Target, an AraC effector-binding domain-containing protein from Actinomycetes: MTDTPDPSYLHAEPRTAVEFLEITRVPTVVRKMTDHPMSDMAAVFDSTFTALFPLLEVEGIKPVGPAFSLHHRMPTETSTFEVGVPVDRLLAEAVTTDSGVVLESSSLPGGSIATVSHLGPYDDLGEAWDEFTGRVMDGGAAPQLPFWEVYVTEPGPGADPASMRTDLYTMVGD

Starting binder, a nanobody numbered sequentially along its chain: DVQLQESGGGLVQAGGSLRLSCAASGSITEFYEAGWWRQAPGKEREFVARIGLGGSKKLADSVKGRFTISIDSAENTLALQMNRLKPEDTAVYYCFAESEDKYWGQGTQVTVSS

Backbone model:
Amino acid sequence: MTDTPDPSYLHAEPRTAVEFLEITRVPTVVRKMTDHPMSDMAAVFDSTFTALFPLLEVEGIKPVGPAFSLHHRMPTETSTFEVGVPVDRLLAEAVTTDSGVVLESSSLPGGSIATVSHLGPYDDLGEAWDEFTGRVMDGGAAPQLPFWEVYVTEPGPGADPASMRTDLYTMVGD
Amino acid sequence: DVQLQESGGGLVQAGGSLRLSCAASGSITEFYEAGWWRQAPGKEREFVARIGLGGSKKLADSVKGRFTISIDSAENTLALQMNRLKPEDTAVYYCFAESEDKYWGQGTQVTVSS
């Protein structure tokens, strides 16, 4: 049995303080959305993963980390973003699934990043991002696009909101 | 360089409303933060509202429930809707955006009469 190494941005333990890392580019399989309503994110996630995991199984491609969303700009009522998982091997070409979802190869960026773990409910992510970017700037760095969230825990019926973990990532520059 | 231009200021009676707009020469959504600050005569500039990464919106306690911040991507403008205005809201309002550098508008006067 051969395990693929975890992506360099992942860490088993939550990061309770902001950490600055140098990471490598990570191959992904994603659905891309352009100027799509943020109010529709739950539906985008549900339809994307309903299509994604069967495709990866058929293709013999292994997810190597939790689901993420990566944003190419500051969200407004809409955003331009990617939803998917990191993978051990890319798709050869884009696939339109039976449900009409288009899945394709992409990547999470390599380079200098800042990261922190948010422990708590999704409703607090806005405040978490605000605190996170403030602490990045206090550390002497400037947040840059893109940014992404990694959903380490999956929500479900009866899930304890206090035990939820979402890891936050932003590119940084001087 | 990015240039920011405020509009929509003016004189309004207490209880009234105004909508401020900030036009940018570059794309506002490419910043990690955009917002509004204000400065009343003889006072330091104070925070009013911002939008940041992750789609977060934050408003100062003094304006929560009365002011709303938004970005119109199609118009490439940052907006501040100000309702139920009070005389203490009288100030010059400045548009602000930040990426690697900080950018400020020249300000627009809001005067709220009793």

The target site comprises a loop (Arg73 to Glu77), a helical face (Gly126, Trp129, Asp130, Thr133, Met137) and a mostly strand region including Pro143 and Phe147. The binder meets it through CDR1, CDR2, framework residues Ile71 and Ser73, and Glu100 of CDR3. All structures and binding effects described here are computed, not measured. Each variant is compared with the reference, the best design so far.

## Variant 1

The binder receives phenylalanine in place of Ser99, in CDR3. The predicted outcome is a decline in binding. Serine only grazes target Ala142, and the variant has no reliable pose, so the cause is unclear.

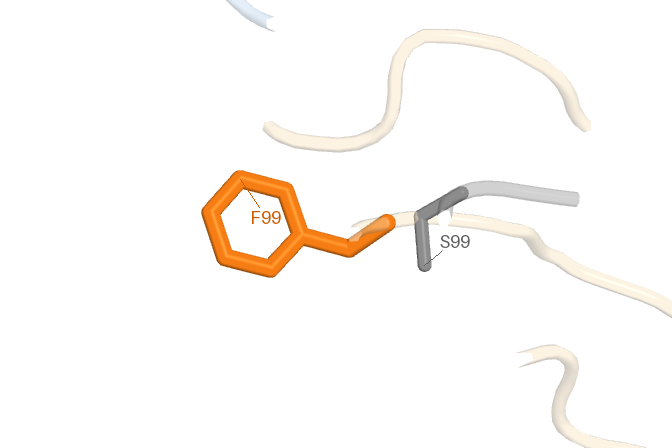
Phenylalanine in place of Ser99, with the old side chain gray and the new orange; target residues, blue in these close-ups, are too distant to appear. Only one of the repeated predictions is pictured each time, with dashes for its possible hydrogen bonds; the text follows the consensus of the predictions, so the two can differ.

## Variant 2

With phenylalanine in place of both Tyr32 (CDR1) and Gly55 (CDR2), predicted binding is enhanced. Residue 32 loses its hydroxyl but still rests on target Met137 and Pro143, a nonpolar pair. Whereas glycine merely brushes target Pro75, Phe55 lies against Pro75 and Thr76. This added buried surface may help, though neither replacement is tested alone. The variant becomes the reference.

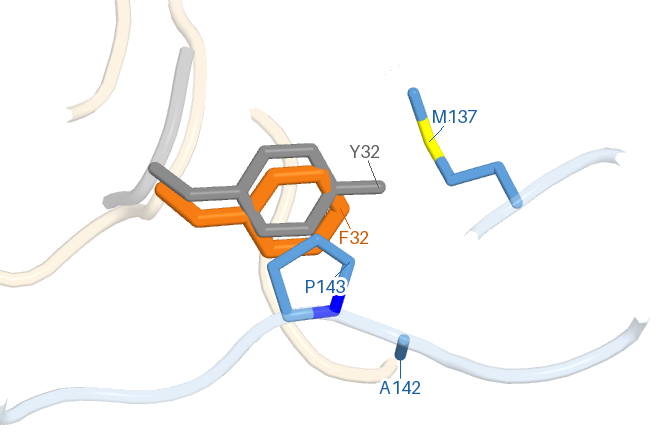
Phenylalanine in place of Tyr32, with target Met137, Ala142 and Pro143.

## Variant 3

Against the reference, the variant with isoleucine in place of Glu33 (CDR1) and tyrosine in place of Arg50 (CDR2) loses heavily on predicted affinity. No dependable pose emerges. Glu33 makes little contact with target Met74 and Met137, but Arg50 forms a salt bridge with target Asp130 that neutral tyrosine cannot reproduce, a plausible cost.

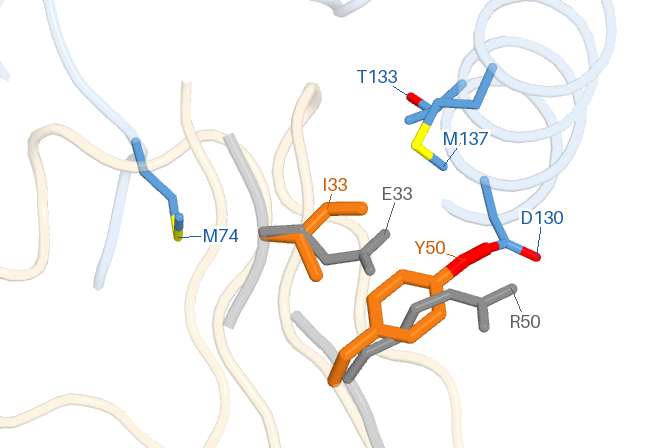
Isoleucine in place of Glu33 and tyrosine in place of Arg50, with target Met74, Asp130, Thr133 and Met137.

## Variant 4

CDR1 receives serine in place of Thr29 and alanine in place of Glu30. The predicted outcome is a large decline. Ser29 retains the packing against target Arg73 and the backbone hydrogen bond with target Met74, while residue 30 still skims target Leu145. These contacts leave the loss unexplained.

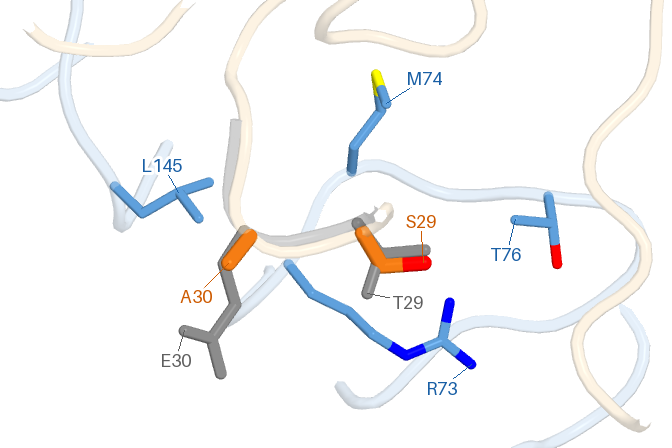
Serine in place of Thr29 and alanine in place of Glu30, with target Arg73, Met74, Thr76 and Leu145.

## Variant 5

With tyrosine in place of Gly54 and arginine in place of Lys58, both in CDR2, predicted binding is greatly reduced. The variant cannot be placed with confidence. In the reference, Lys58 has only marginal contact with target Asp130, while Gly54 sits near target Pro75, Gly126, Trp129 and Phe147, where a ring may lack room.

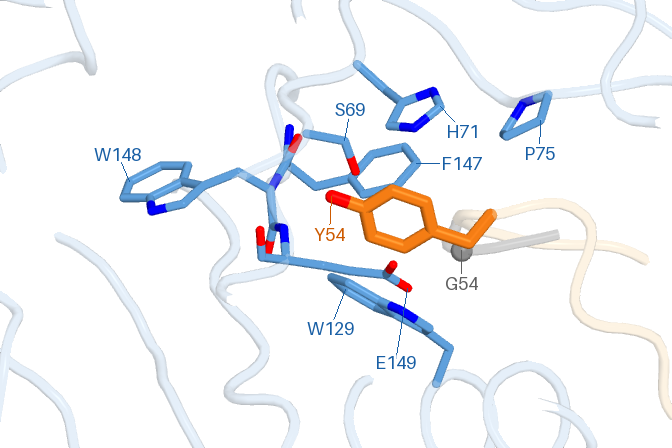
Tyrosine in place of Gly54, overlaid on the reference pose, with target residues including Pro75, Trp129 and Phe147.

## Variant 6

The variant with proline in place of Leu53 and asparagine in place of Ser56, both in CDR2, falls far behind on predicted affinity. Pro53 keeps target Trp129 and Phe147 but loses Thr133. Asn56 keeps target Gly126 but loses Trp129 and Asp130. Binder Phe32 also trades target Met137 for Gln144, Phe147 and Thr170. The binder appears to shift away from the helical face, perhaps because proline constrains the loop.

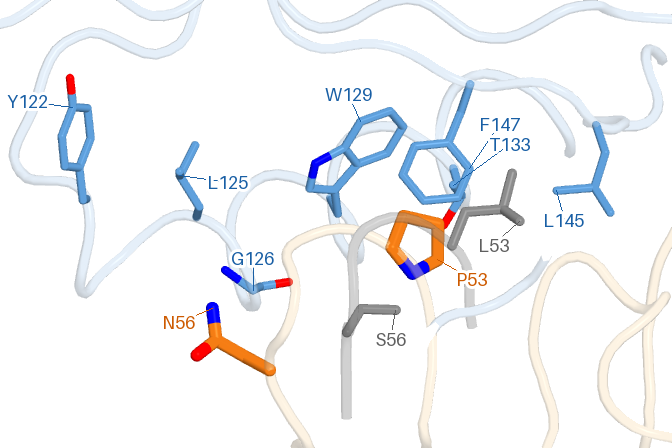
Proline in place of Leu53 and asparagine in place of Ser56, with target residues including Gly126, Trp129, Thr133 and Phe147.

## Variant 7

The binder receives valine in place of both Phe31 (CDR1) and Ser56. The expected outcome is weaker binding. Residue 31 stays peripheral, near target Met74 and now Leu145. Val56 retains target Gly126 and Asp130 but loses Trp129, possibly because a branched side chain fits less well. A new salt bridge between binder Lys58 and target Glu127 evidently fails to compensate.

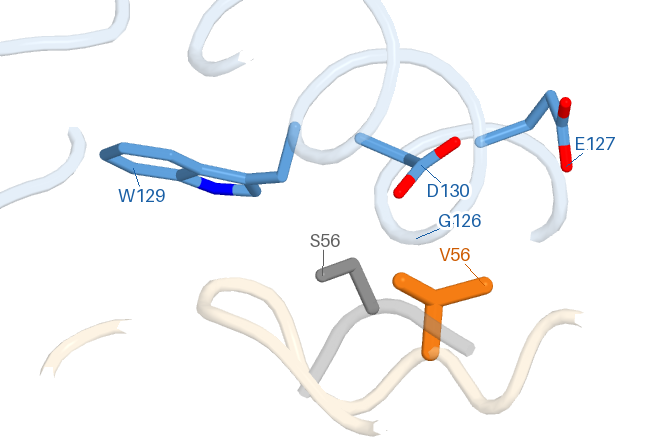
Valine in place of Ser56, with target Gly126, Glu127, Trp129 and Asp130.

## Variant 8

With leucine in place of Phe31 and serine in place of Phe32, modelled binding is reduced. Residue 31 still only brushes target Met74. Ser32 hydrogen-bonds to the backbone of target Pro143 but no longer reaches Met137. Binder Glu98 picks up that methionine, and binder Leu53 exchanges target Thr133 for Pro143. The hydrogen bond may be a poor substitute for an aromatic ring covering nonpolar surface.

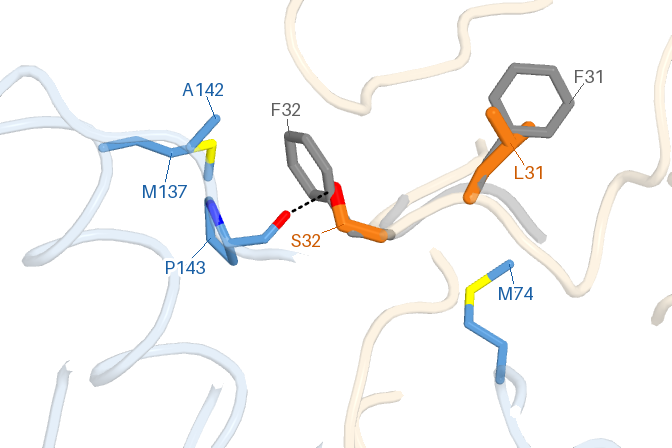
Serine in place of Phe32 and leucine in place of Phe31, with target Met74, Met137, Ala142 and Pro143.

## Variant 9

The variant with aspartate in place of Glu30 and lysine in place of Glu100 wins on predicted affinity. Residue 30 still skims target Leu145. Glu100 has no persistent partner in the reference, whereas Lys100 lightly touches target Ala142 and Asp174. Reversing the charge may suit this acidic target, but no salt bridge appears and the contributions cannot be separated. Both replacements are carried forward.

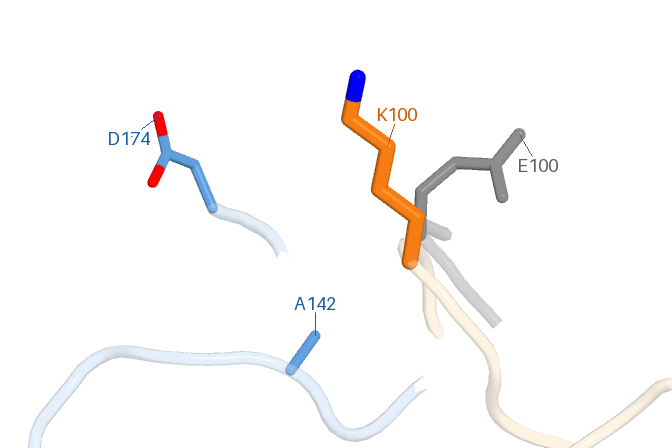
Lysine in place of Glu100, with target Ala142 and Asp174.

## Variant 10

The binder receives glutamine in place of Glu33. The predicted outcome is an improvement. Glutamate holds a negative charge close to target Asp130, while glutamine is similarly sized but neutral and only grazes target Met74 and Met137. Relief of repulsion probably explains the gain, which comes although binder Leu53 loses contact with target Met74. This is the new reference.

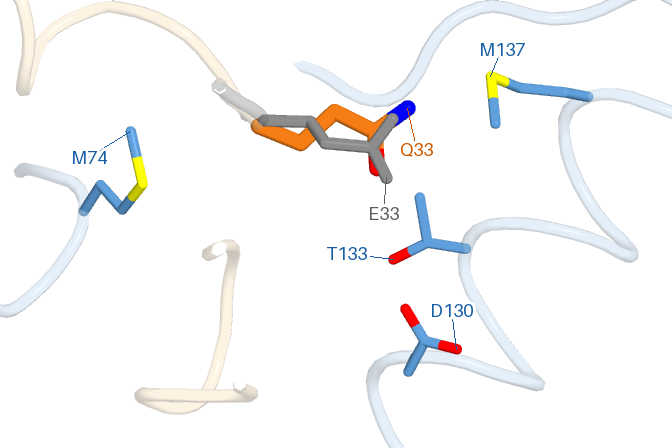
Glutamine in place of Glu33, with target Met74, Asp130, Thr133 and Met137.

## Variant 11

With lysine in place of Ile28 (CDR1) and leucine in place of Phe55, predicted binding is reduced. Residue 28 gives up its light contact with target Met74. Leu55 keeps target Pro75 and Thr76 but exchanges Glu77 for Met38. Binder Thr29 loses its packing on target Arg73 and Met74, along with its backbone hydrogen bond. This loosened grip may outweigh new contacts by binder Asp30, Leu53 and Ser56.

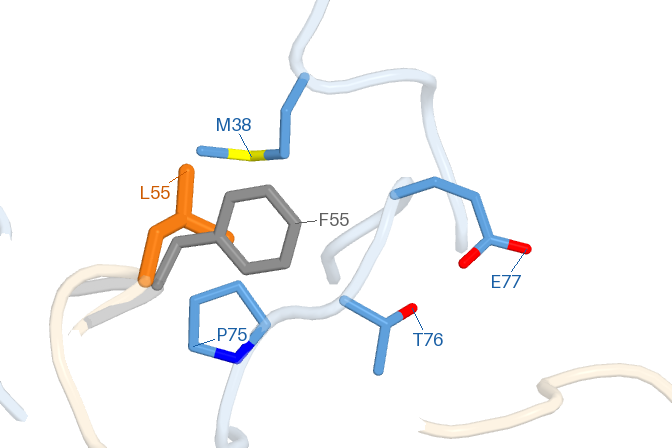
Leucine in place of Phe55, with target Met38, Pro75, Thr76 and Glu77.

## Variant 12

The variant with methionine in place of Phe31 and asparagine in place of Arg50 loses by a wide margin on predicted affinity. Residue 31 remains peripheral. Short, neutral Asn50 scarcely reaches target Asp130, and binder Thr29 and Ile71 stop packing against target Met74. As in variant 3, the missing salt bridge is a likely cause, although Arg50 is never replaced alone.

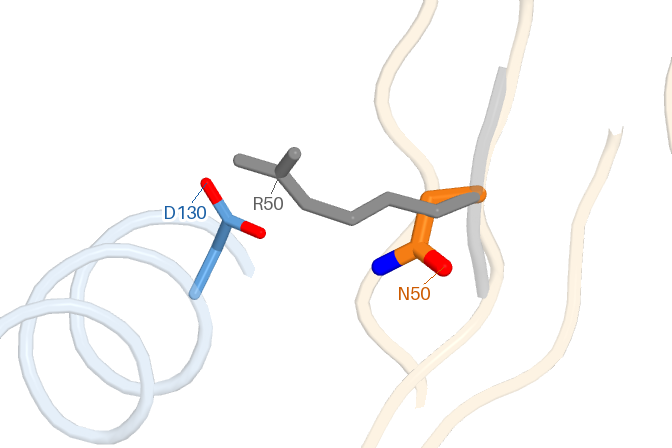
Asparagine in place of Arg50, with target Asp130.

## Variant 13

CDR2 receives arginine in place of Gly52. The computed outcome is a decline in binding. Glycine lies lightly against target Met74 and Pro75. Arginine instead packs against target Asp130 and Thr133, forming a salt bridge and a hydrogen bond to the Asp130 backbone, and binder Ile51 gains target Met74. These additions do not explain the decline; loop strain or competition with binder Arg50 is possible.

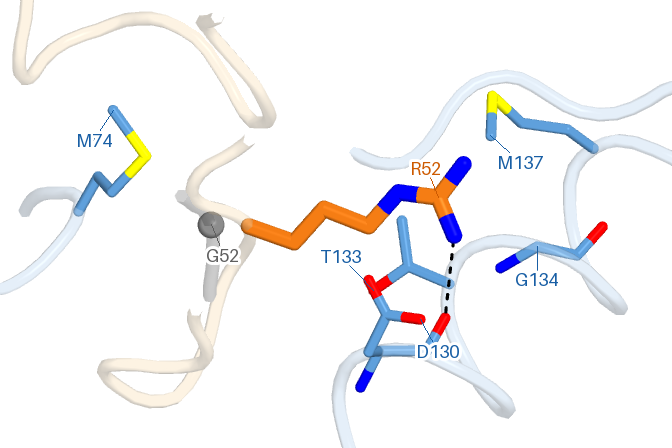
Arginine in place of Gly52, with target residues including Met74, Asp130 and Thr133.

## Variant 14

With leucine in place of Ile28 and tryptophan in place of Gln33, predicted binding is essentially unaltered. Residue 28 still brushes target Met74. Trp33, neutral like glutamine, hydrogen-bonds to target Asp130 and rests on Thr133 and Gly134. Binder Phe32 gains target Ala142, but binder Ile71 loses target Met74, so gains and losses may cancel. The reference is retained.

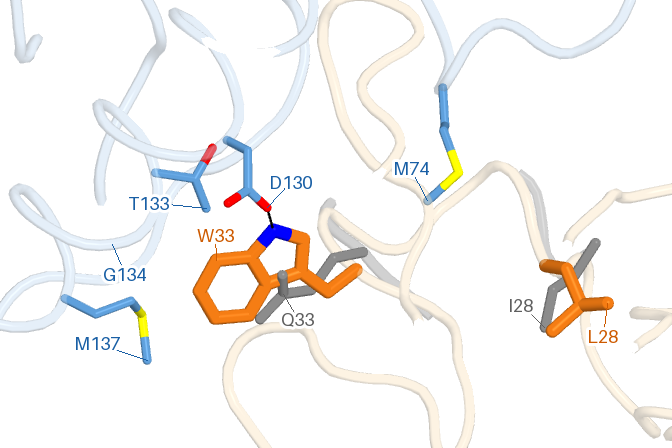
Tryptophan in place of Gln33 and leucine in place of Ile28, with target residues including Met74, Asp130, Thr133 and Gly134.

## Variant 15

The variant with glutamate in place of Leu53 loses on predicted affinity. Glutamate still contacts target Trp129 and Phe147 and adds a hydrogen bond to Thr170. Stripping water from a carboxylate beside these aromatic rings probably costs more than that bond returns.

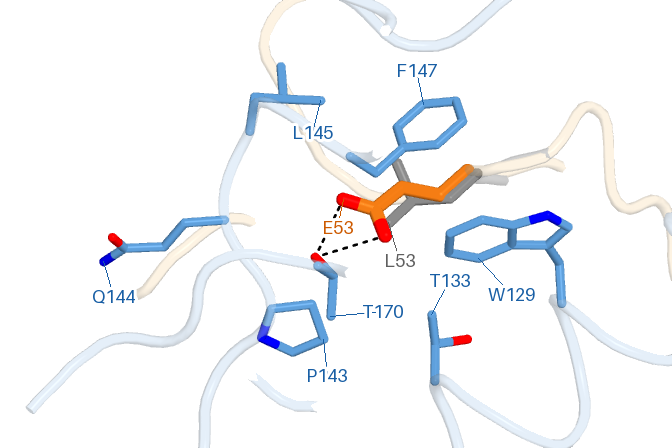
Glutamate in place of Leu53, with target residues including Trp129, Phe147 and Thr170.

## Resulting design and target preferences

The best design overall is variant 10: DVQLQESGGGLVQAGGSLRLSCAASGSITDFFQAGWWRQAPGKEREFVARIGLGFSKKLADSVKGRFTISIDSAENTLALQMNRLKPEDTAVYYCFAESKDKYWGQGTQVTVSS

It carries Asp30, Phe32, Gln33, Phe55 and Lys100, has a confidently modelled interface, and is predicted to bind far better than the starting nanobody.

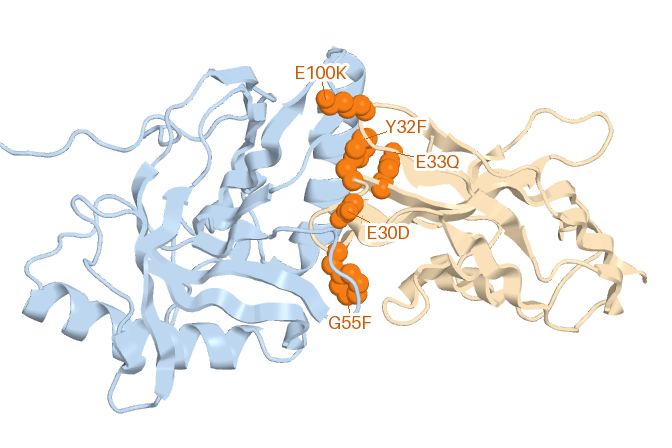
The whole final complex, with the target pale blue, the binder pale orange and side chains differing from the start as orange spheres.

The predictions favor nonpolar side chains on three patches: binder Phe32 on target Met137 and Pro143, Leu53 on target Trp129 and Phe147, and Phe55 along target Pro75 to Glu77. Binder Thr29, Ile71 and Ser73 also hold the target loop through packing and hydrogen bonds. Around target Asp130, the preferred binder arrangement is positive Arg50, neutral residue 33 and small Ser56. Lysine at binder position 100 is favored together with Asp30.

The predictions argue against negative charge at binder positions 33 and 53, and against bulk at Gly52 or Ser99. With less certainty, because the replacements are paired, they also discourage enlarging Gly54 or replacing Thr29, Phe31 or Arg50. Added hydrogen bonds and salt bridges do not by themselves ensure better predicted binding.